Reading a nanobody's interface with an excisionase, mutant by mutant

The target is a DNA-binding excisionase (Xis) from Actinomycetota: MPGPRFLTLPDVADTLNVSLSQVKALVRSGELPGIKLGGRGVWRVEATELEAYIQRMYARTRESLHQGEEPR

The starting binder is a 118-residue nanobody: EVQLQESGGGLVQAGGSLRLSCAASGSISNYFIPGWYRQAPGKQREVVAVIFSFGKTMYVDSVKGRFTISRDNAKNTVYLQMNSLKPEDTAVYYCNVESILKSGRDEWGKGTLVTVSS

This is the structural model for those sequences.
Amino acid sequence: MPGPRFLTLPDVADTLNVSLSQVKALVRSGELPGIKLGGRGVWRVEATELEAYIQRMYARTRESLHQGEEPR
Amino acid sequence: EVQLQESGGGLVQAGGSLRLSCAASGSISNYFIPGWYRQAPGKQREVVAVIFSFGKTMYVDSVKGRFTISRDNAKNTVYLQMNSLKPEDTAVYYCNVESILKSGRDEWGKGTLVTVSS
Repeated sequence: MPGPRFLTLPDVADTLNVSLSQVKALVRSGELPGIKLGGRGVWRVEATELEAYIQRMYARTRESLHQGEEPR
Repeated sequence: EVQLQESGGGLVQAGGSLRLSCAASGSISNYFIPGWYRQAPGKQREVVAVIFSFGKTMYVDSVKGRFTISRDNAKNTVYLQMNSLKPEDTAVYYCNVESILKSGRDEWGKGTLVTVSS
């Protein structure tokens, strides 16, 4: 997937098709690792981390689909 | 925050089709993984299909090729098209939107009954 190595939070929101506030919540919780640039406090997300996050969502969903017959 | 209402259930003969709808009171794009679940009599609730906010879909093996989940963002509605229905598909079908945060709560509909007669 060509593109910038580091994404802004709005770029992430567009990619995931969610609101900016949801992306901020993901980053603040640590579920989506982000970095701050310099002393400005501006967030970025590495593209590989976003892809890894997406793959983790797929894995959790696959597991739920296979485990749907077990007691909860 | 978001209220869900299912519709489209009913009685249908094996081999038939139904389309379930799940109308949301708020934007579904704020909830990352909408999905359809079902609970047959005497069984645990199981996930049937999910659709990610970016369009990817995933299905339980028993319905692949027969069921299609889709969404209409303009109407804040998620659909489940069920084709080639079998008696084993008989269940109460529930719509769910899963929170993207680990500590968040899921939102569930009240369910719609689908009965498939042989």

Residues are numbered sequentially along each chain, with no antibody numbering scheme. The site on the target is mostly helical. One part includes Leu16, a loop carrying Asn17, Val18 and Ser19, and then Gln22 and Leu26. The other runs from Tyr53 to Glu69. At the start, the binder's CDR1 and CDR3 lie mainly against the first part, its framework touches the second, and CDR2 spans both.

Every structure and every effect on binding here is computed, not measured. Each mutant is made from, and compared with, the best design so far, called the reference. Its substitutions are kept only if it does better.

Q: Should Phe54 to Gly, in CDR2, go into the affinity-maturation round?

A: No; it is predicted to weaken binding greatly. The Phe ring rests against the target's Leu16, Met57 and Tyr58, whereas the mutant cannot be placed reliably on the target. Gly has no side chain, so it probably leaves this hydrophobic patch uncovered.

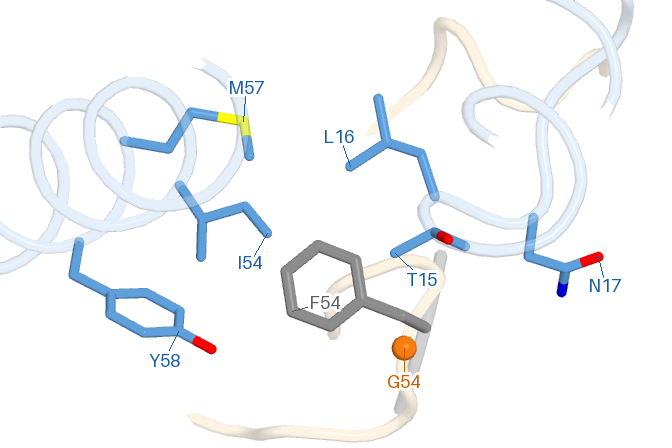
Phe54 to Gly, laid onto the earlier design's pose near target Leu16, Met57 and Tyr58, with the old side chain gray, the new orange and the target's residues blue. These views use one predicted model apiece and draw its polar contacts as dashes; the text counts only contacts that most of the models share.

Q: Does the Lys102 to Ala mutant, changed in CDR3, bind better or worse than the reference?

A: Neither; predicted binding is about the same. Lys102 touches the target's Glu31, while Ala keeps no consistent contact. Opposite charges can attract, but this pairing seems to add little. The reference stays.

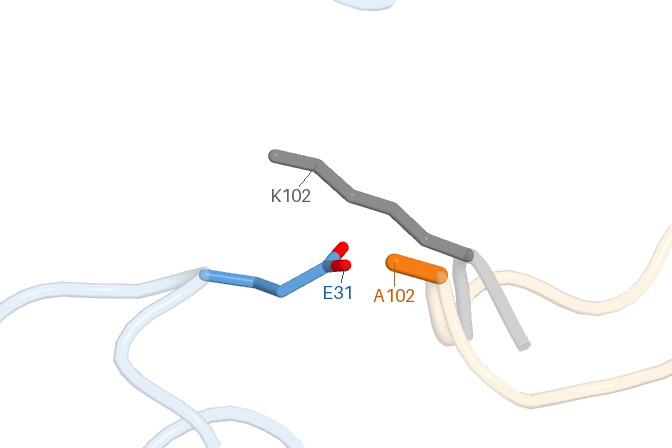
Lys102 to Ala, with target Glu31.

Q: Does Ser53 to Val, in CDR2, undermine what the reference already does well?

A: Yes, modelled binding falls. Ser53 hydrogen-bonds to the backbone of the target's Leu16, and its own backbone bonds to the target's Asn17. The mutant has no dependable pose. Val is bulkier and lacks a hydroxyl, which likely suits this polar contact poorly.

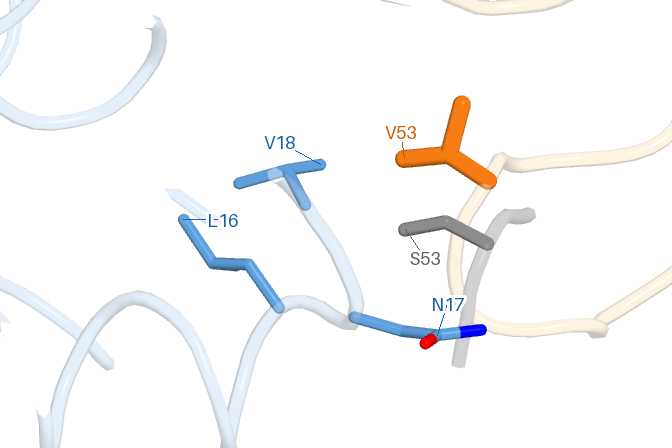
Ser53 to Val, with target Leu16, Asn17 and Val18.

Q: Is the nanobody a worse binder after Phe52 to Trp in CDR2 and Ile100 to Tyr in CDR3?

A: Yes, it is predicted to bind far worse. Phe52 lies against the target's Met57, Tyr58 and Thr61, and Ile100 against its Gln22 and Leu26. With both enlarged, no convincing complex emerges. Crowding is plausible, but either substitution could be responsible.

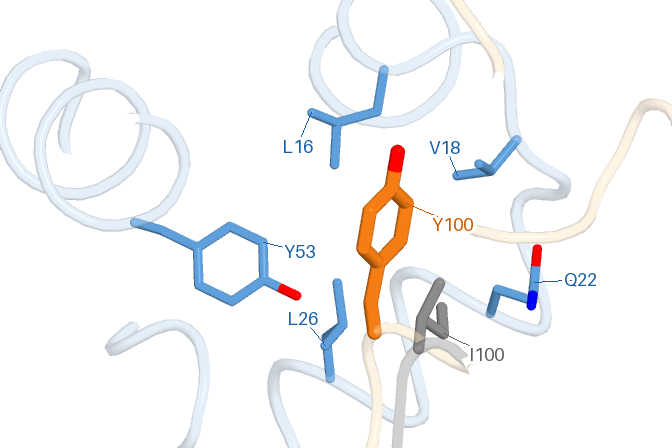
Ile100 to Tyr, with target Val18, Gln22, Leu26 and Tyr53.

Q: Does Asn30 to Asp, in CDR1, belong in the affinity-maturation round?

A: Yes; it is expected to boost binding, and this mutant becomes the reference. Asp keeps the backbone hydrogen bond that Asn makes to the target's Gln22 and adds a bond to the target's Ser19. A carboxylate is a strong hydrogen-bond acceptor, which may explain the gain. Elsewhere, the binder's Ile100 reaches the target's Val18, and its Lys102 comes near the like-charged Arg60 of the target.

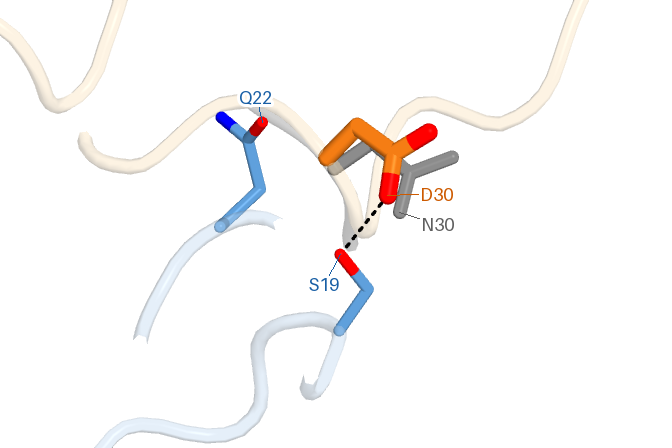
Asn30 to Asp, with target Ser19 and Gln22.

Q: With Phe54 to Trp, does binding go up or down?

A: Up, by prediction, so Trp54 joins Asp30 in the reference. Phe touches the target's Leu16 and Tyr58. Trp keeps both, reaches the target's Ile54 and hydrogen-bonds to Tyr58, while the binder's Phe32 picks up the target's Val18. The indole offers a broader hydrophobic face and an NH donor, and this patch appears to use both.

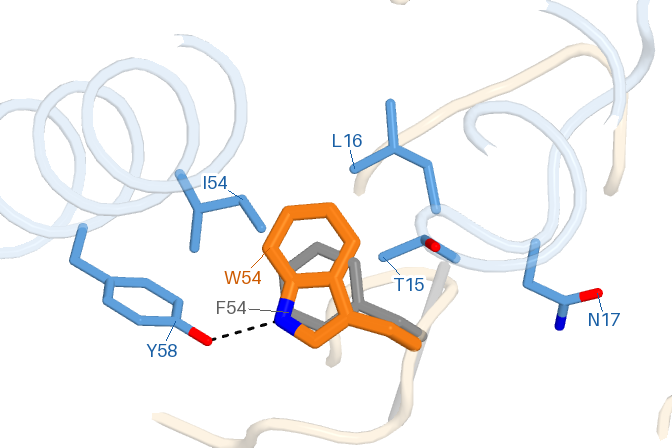
Phe54 to Trp, with target Leu16, Ile54 and Tyr58.

Q: Does Lys102 to Ala undermine this updated reference?

A: No, it keeps pace in the prediction and is not adopted. Lys102 now both touches the target's Glu31 and makes a backbone hydrogen bond to it. Ala retains that bond, which needs no long side chain.

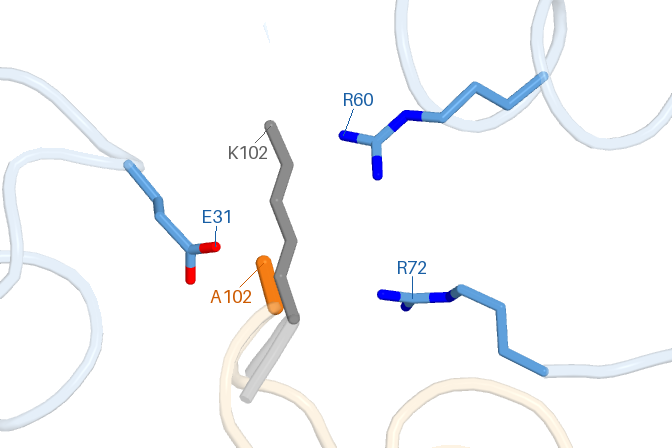
Lys102 to Ala, with target Glu31, Arg60 and Arg72.

Q: Is the binder any worse after Ile33 to Leu, in CDR1?

A: No, computed binding is about the same. Ile33 touches the target's Met57, and its isomer Leu makes no lasting contact. That touch seems dispensable, though with nothing gained Ile stays.

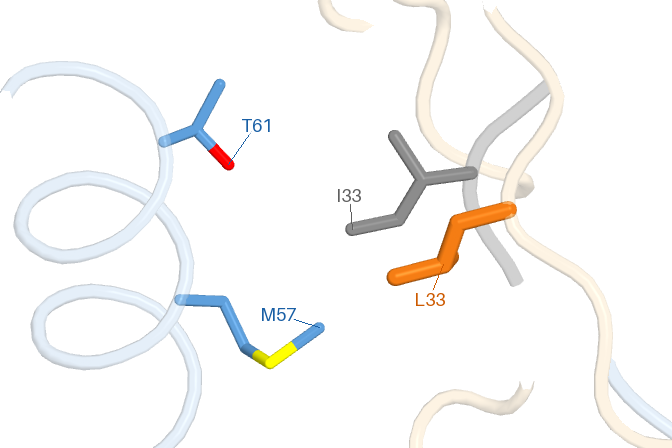
Ile33 to Leu, with target Met57 and Thr61.

Q: Should Phe32 to Gly in CDR1, together with Phe52 to Trp, go forward?

A: No; the pair is predicted to damage binding severely. Phe32 covers the target's Val18, Tyr53 and Met57, and Phe52 its Met57, Tyr58 and Thr61. The mutant finds no reliable placement. Both mutants containing Trp52 have fared badly, but removing the ring at 32 could also account for this one.

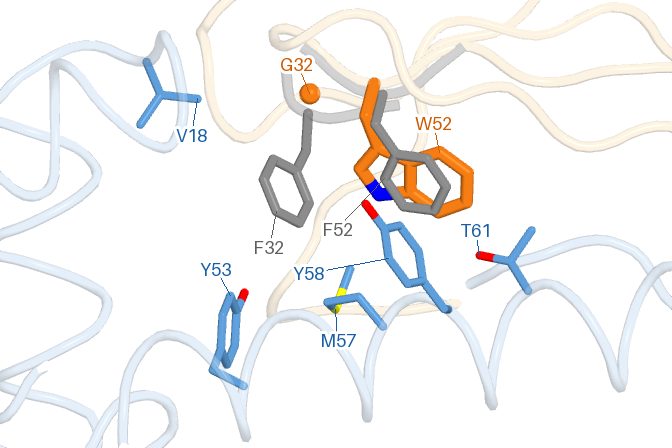
Phe32 to Gly and Phe52 to Trp, laid onto the earlier design's pose near target Val18, Tyr53, Met57, Tyr58 and Thr61.

Q: How does Ser29 to Gly, in CDR1, compare with the reference?

A: Predicted binding is about level, and Ser stays. Both residues only graze the target's Val18 and Ser19, so the hydroxyl apparently has little to do here.

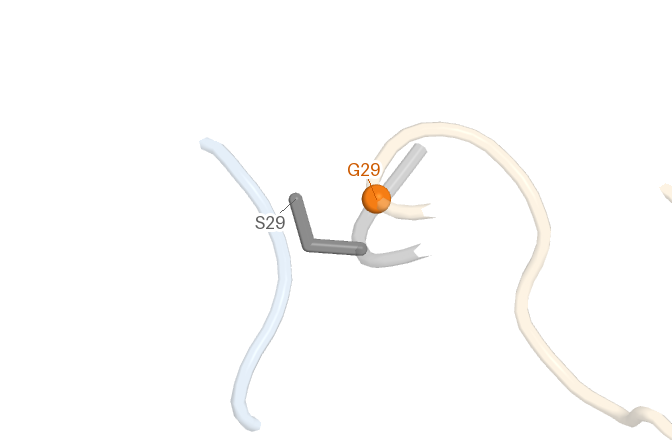
Ser29 to Gly, with no target residue near enough to be drawn.

Q: Do Met58 to Glu in CDR2 and Ile100 to Ser undermine the reference?

A: Yes, modelled binding drops. Met58 lies along the target's Tyr58, Thr61, Arg62 and Leu65; Glu keeps only Arg62, with which it forms a salt bridge. Ile100 meets the target's Gln22 and Leu26, whereas Ser just brushes its Leu26, Glu31 and Tyr53. The binder's Lys56 also ends up near the like-charged Arg62. The salt bridge seems not to repay the lost packing, but the two substitutions cannot be judged separately.

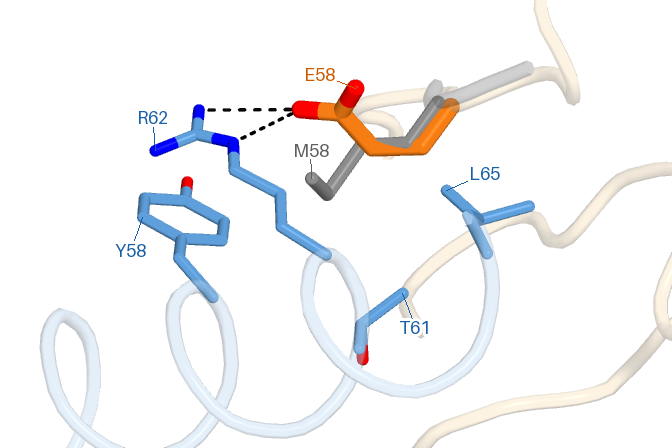
Met58 to Glu, with target Tyr58, Thr61, Arg62 and Leu65.

Q: Is the binder weaker after Asp106 to Phe, in CDR3?

A: No, it is expected to bind about as well, and Asp stays. Asp106 only skims the target's Pro71 and Arg72, and Phe finds no stable partner. The binder's Phe32 loses the target's Val18, and its Lys102 loses the target's Glu31, at no evident cost.

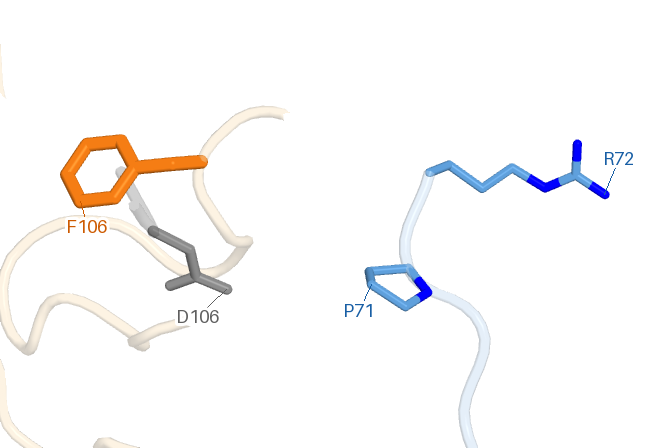
Asp106 to Phe, with target Pro71 and Arg72.

Q: Should Phe32 to Leu, together with Lys56 to Pro in CDR2, enter the maturation round?

A: Yes; the pair is predicted to improve binding, and both pass into the reference. Phe32 meets the target's Val18, Tyr53 and Met57, while Leu trades Met57 for the target's Leu16 and Leu26. Pro56 touches the target's Tyr58 just as Lys does. The gain comes although the binder's Ile100 leaves the target's Gln22 and Leu26. Leu may fit the hydrophobic cluster better, and Pro may stiffen CDR2, but neither is tested alone.

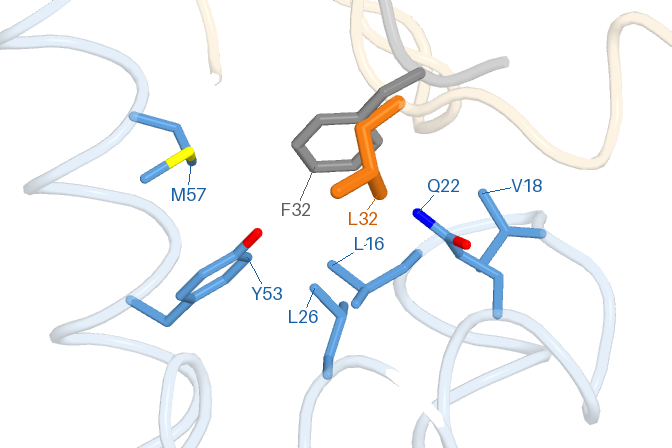
Phe32 to Leu, with target Leu16, Val18, Leu26, Tyr53 and Met57.

Q: Does the Asp30 to Trp mutant bind better or worse?

A: Worse; computed binding declines. Asp's hydrogen bond to the target's Ser19 disappears, and Trp makes only glancing contact with the target's Ser19 and Gln22. As the earlier Asn to Asp change suggests, this spot seems to reward a good acceptor more than bulk.

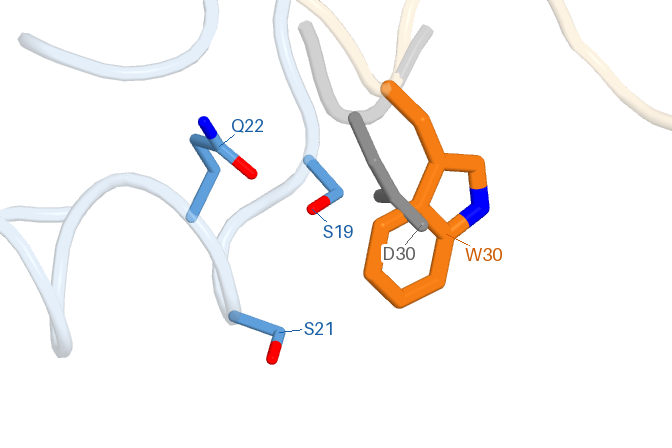
Asp30 to Trp, with target Ser19, Ser21 and Gln22.

Q: Does Asp30 to Trp combined with Trp54 to Ile undermine the reference?

A: Yes, heavily, in the prediction. Asp30 bonds to the target's Ser19, and Trp54 covers the target's Leu16, Ile54, Met57 and Tyr58, bonding to the last. The mutant has no trustworthy pose. Trp30 alone costs less, so Ile at the binder's position 54 probably adds harm: it is hydrophobic, but has neither a broad ring nor a donor.

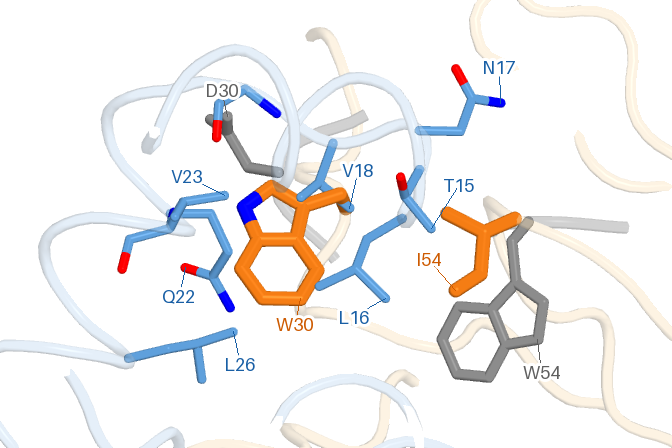
Asp30 to Trp and Trp54 to Ile, laid onto the earlier design's pose near target Leu16, Asn17, Ser19 and Gln22.

Q: With Leu32 and Pro56 in place, is the binder worse after Lys102 to Ala?

A: No, predicted binding is again about the same, and Lys stays. Neither residue holds a regular contact with the target here. The binder's Ser29 loses a backbone-to-backbone hydrogen bond with the target's Ser19, without apparent penalty.

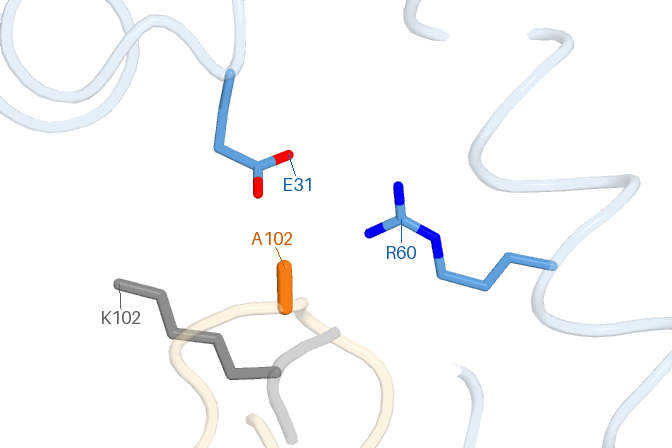
Lys102 to Ala, with target Glu31 and Arg60.

Q: Should Ser53 to Leu go into the maturation round?

A: No; it is expected to weaken binding. Leu keeps the backbone bond to the target's Asn17 and leans on the target's Asn17 and Val18, but cannot make Ser's bond to the backbone of target Leu16. The binder's Leu32 also loses Leu16. Together with the Val mutant, this suggests that a small hydroxyl is worth more here than added hydrophobic surface.

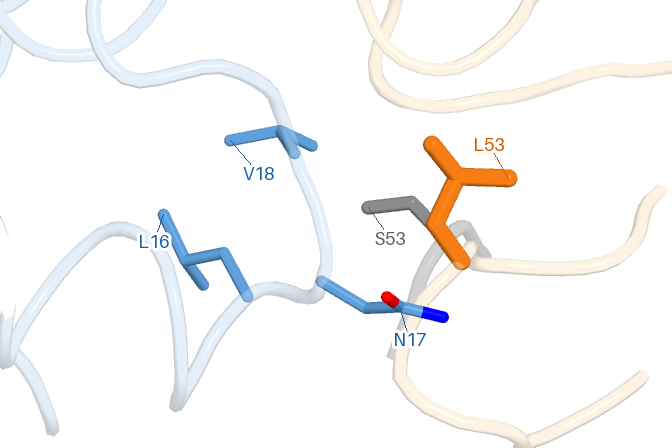
Ser53 to Leu, with target Leu16, Asn17 and Val18.

Q: Is binding better or worse with Leu32 to Ala plus Tyr59 to Trp, in CDR2?

A: Worse, as modelled. Leu32 nestles among the target's Leu16, Val18, Leu26 and Tyr53, while Ala scarcely reaches Val18. Tyr and Trp at 59 both just brush the target's Leu65. Lost packing at 32 is the likelier cause, although the pair does not isolate it.

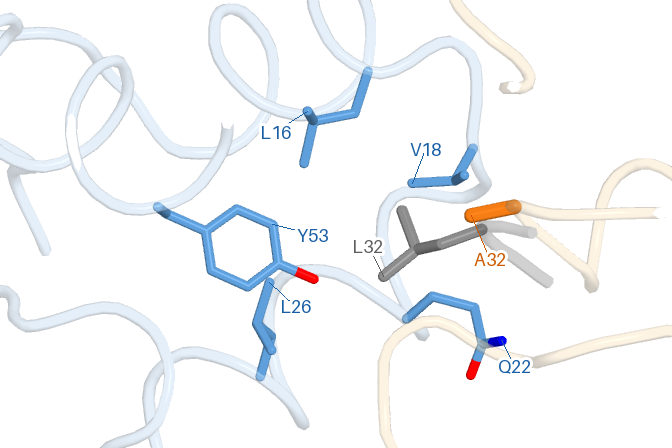
Leu32 to Ala, with target Leu16, Val18, Leu26 and Tyr53.

Q: Does Phe52 to Ile undermine what the reference does well?

A: Yes, predicted binding falls sharply. Phe spans the target's Met57, Tyr58 and Thr61, and Ile keeps only Tyr58. The binder's Leu32 also loses the target's Leu16 and Leu26, and its Val50 loses Thr61. A new salt bridge from the binder's Glu98 to the target's Arg60 does not compensate. The Phe ring probably helps seat its neighbours as well as itself.

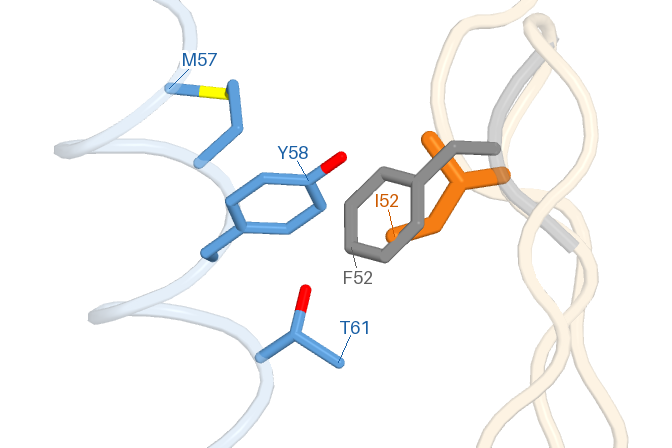
Phe52 to Ile, with target Met57, Tyr58 and Thr61.

The best design carries Asn30 to Asp, Phe32 to Leu, Phe54 to Trp and Lys56 to Pro. It is predicted to bind far better than the starting nanobody, with moderate confidence in the modelled interface.

Its sequence is: EVQLQESGGGLVQAGGSLRLSCAASGSISDYLIPGWYRQAPGKQREVVAVIFSWGPTMYVDSVKGRFTISRDNAKNTVYLQMNSLKPEDTAVYYCNVESILKSGRDEWGKGTLVTVSS

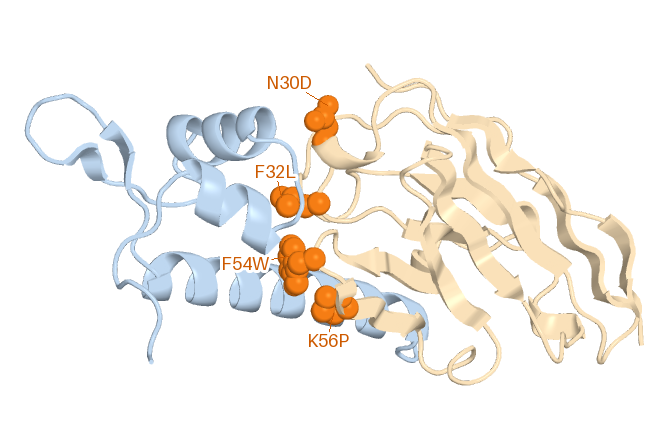
The whole final complex, with the target pale blue, the binder pale orange and the side chains that differ from the start as orange spheres.

The predictions favor a hydrophobic core built from CDR2 and CDR1. At binder position 54 they favor a large aromatic, best of all Trp, covering the target's Leu16, Ile54, Met57 and Tyr58 and hydrogen-bonding to Tyr58. At 52 they favor Phe against the target's Met57, Tyr58 and Thr61. On evidence from paired substitutions only, they also favor Leu32 in the target's cluster of Leu16, Val18, Leu26 and Tyr53, Pro56 beside its Tyr58, and Met58 along the helix from Tyr58 to Leu65.

Beside this core, the favored side chains are small and polar: the binder's Ser53 bonding to the backbone of target Leu16, and its Asp30 bonding to target Ser19. The substitutions tried at binder positions 29, 33, 102 and 106 make little predicted difference. The predictions argue against removing the rings at 52 and 54, putting Val or Leu at 53, or putting Trp at 30. Less certainly, they argue against enlarging 52, cutting 32 down to Ala or Gly, and giving up broad packing for a salt bridge.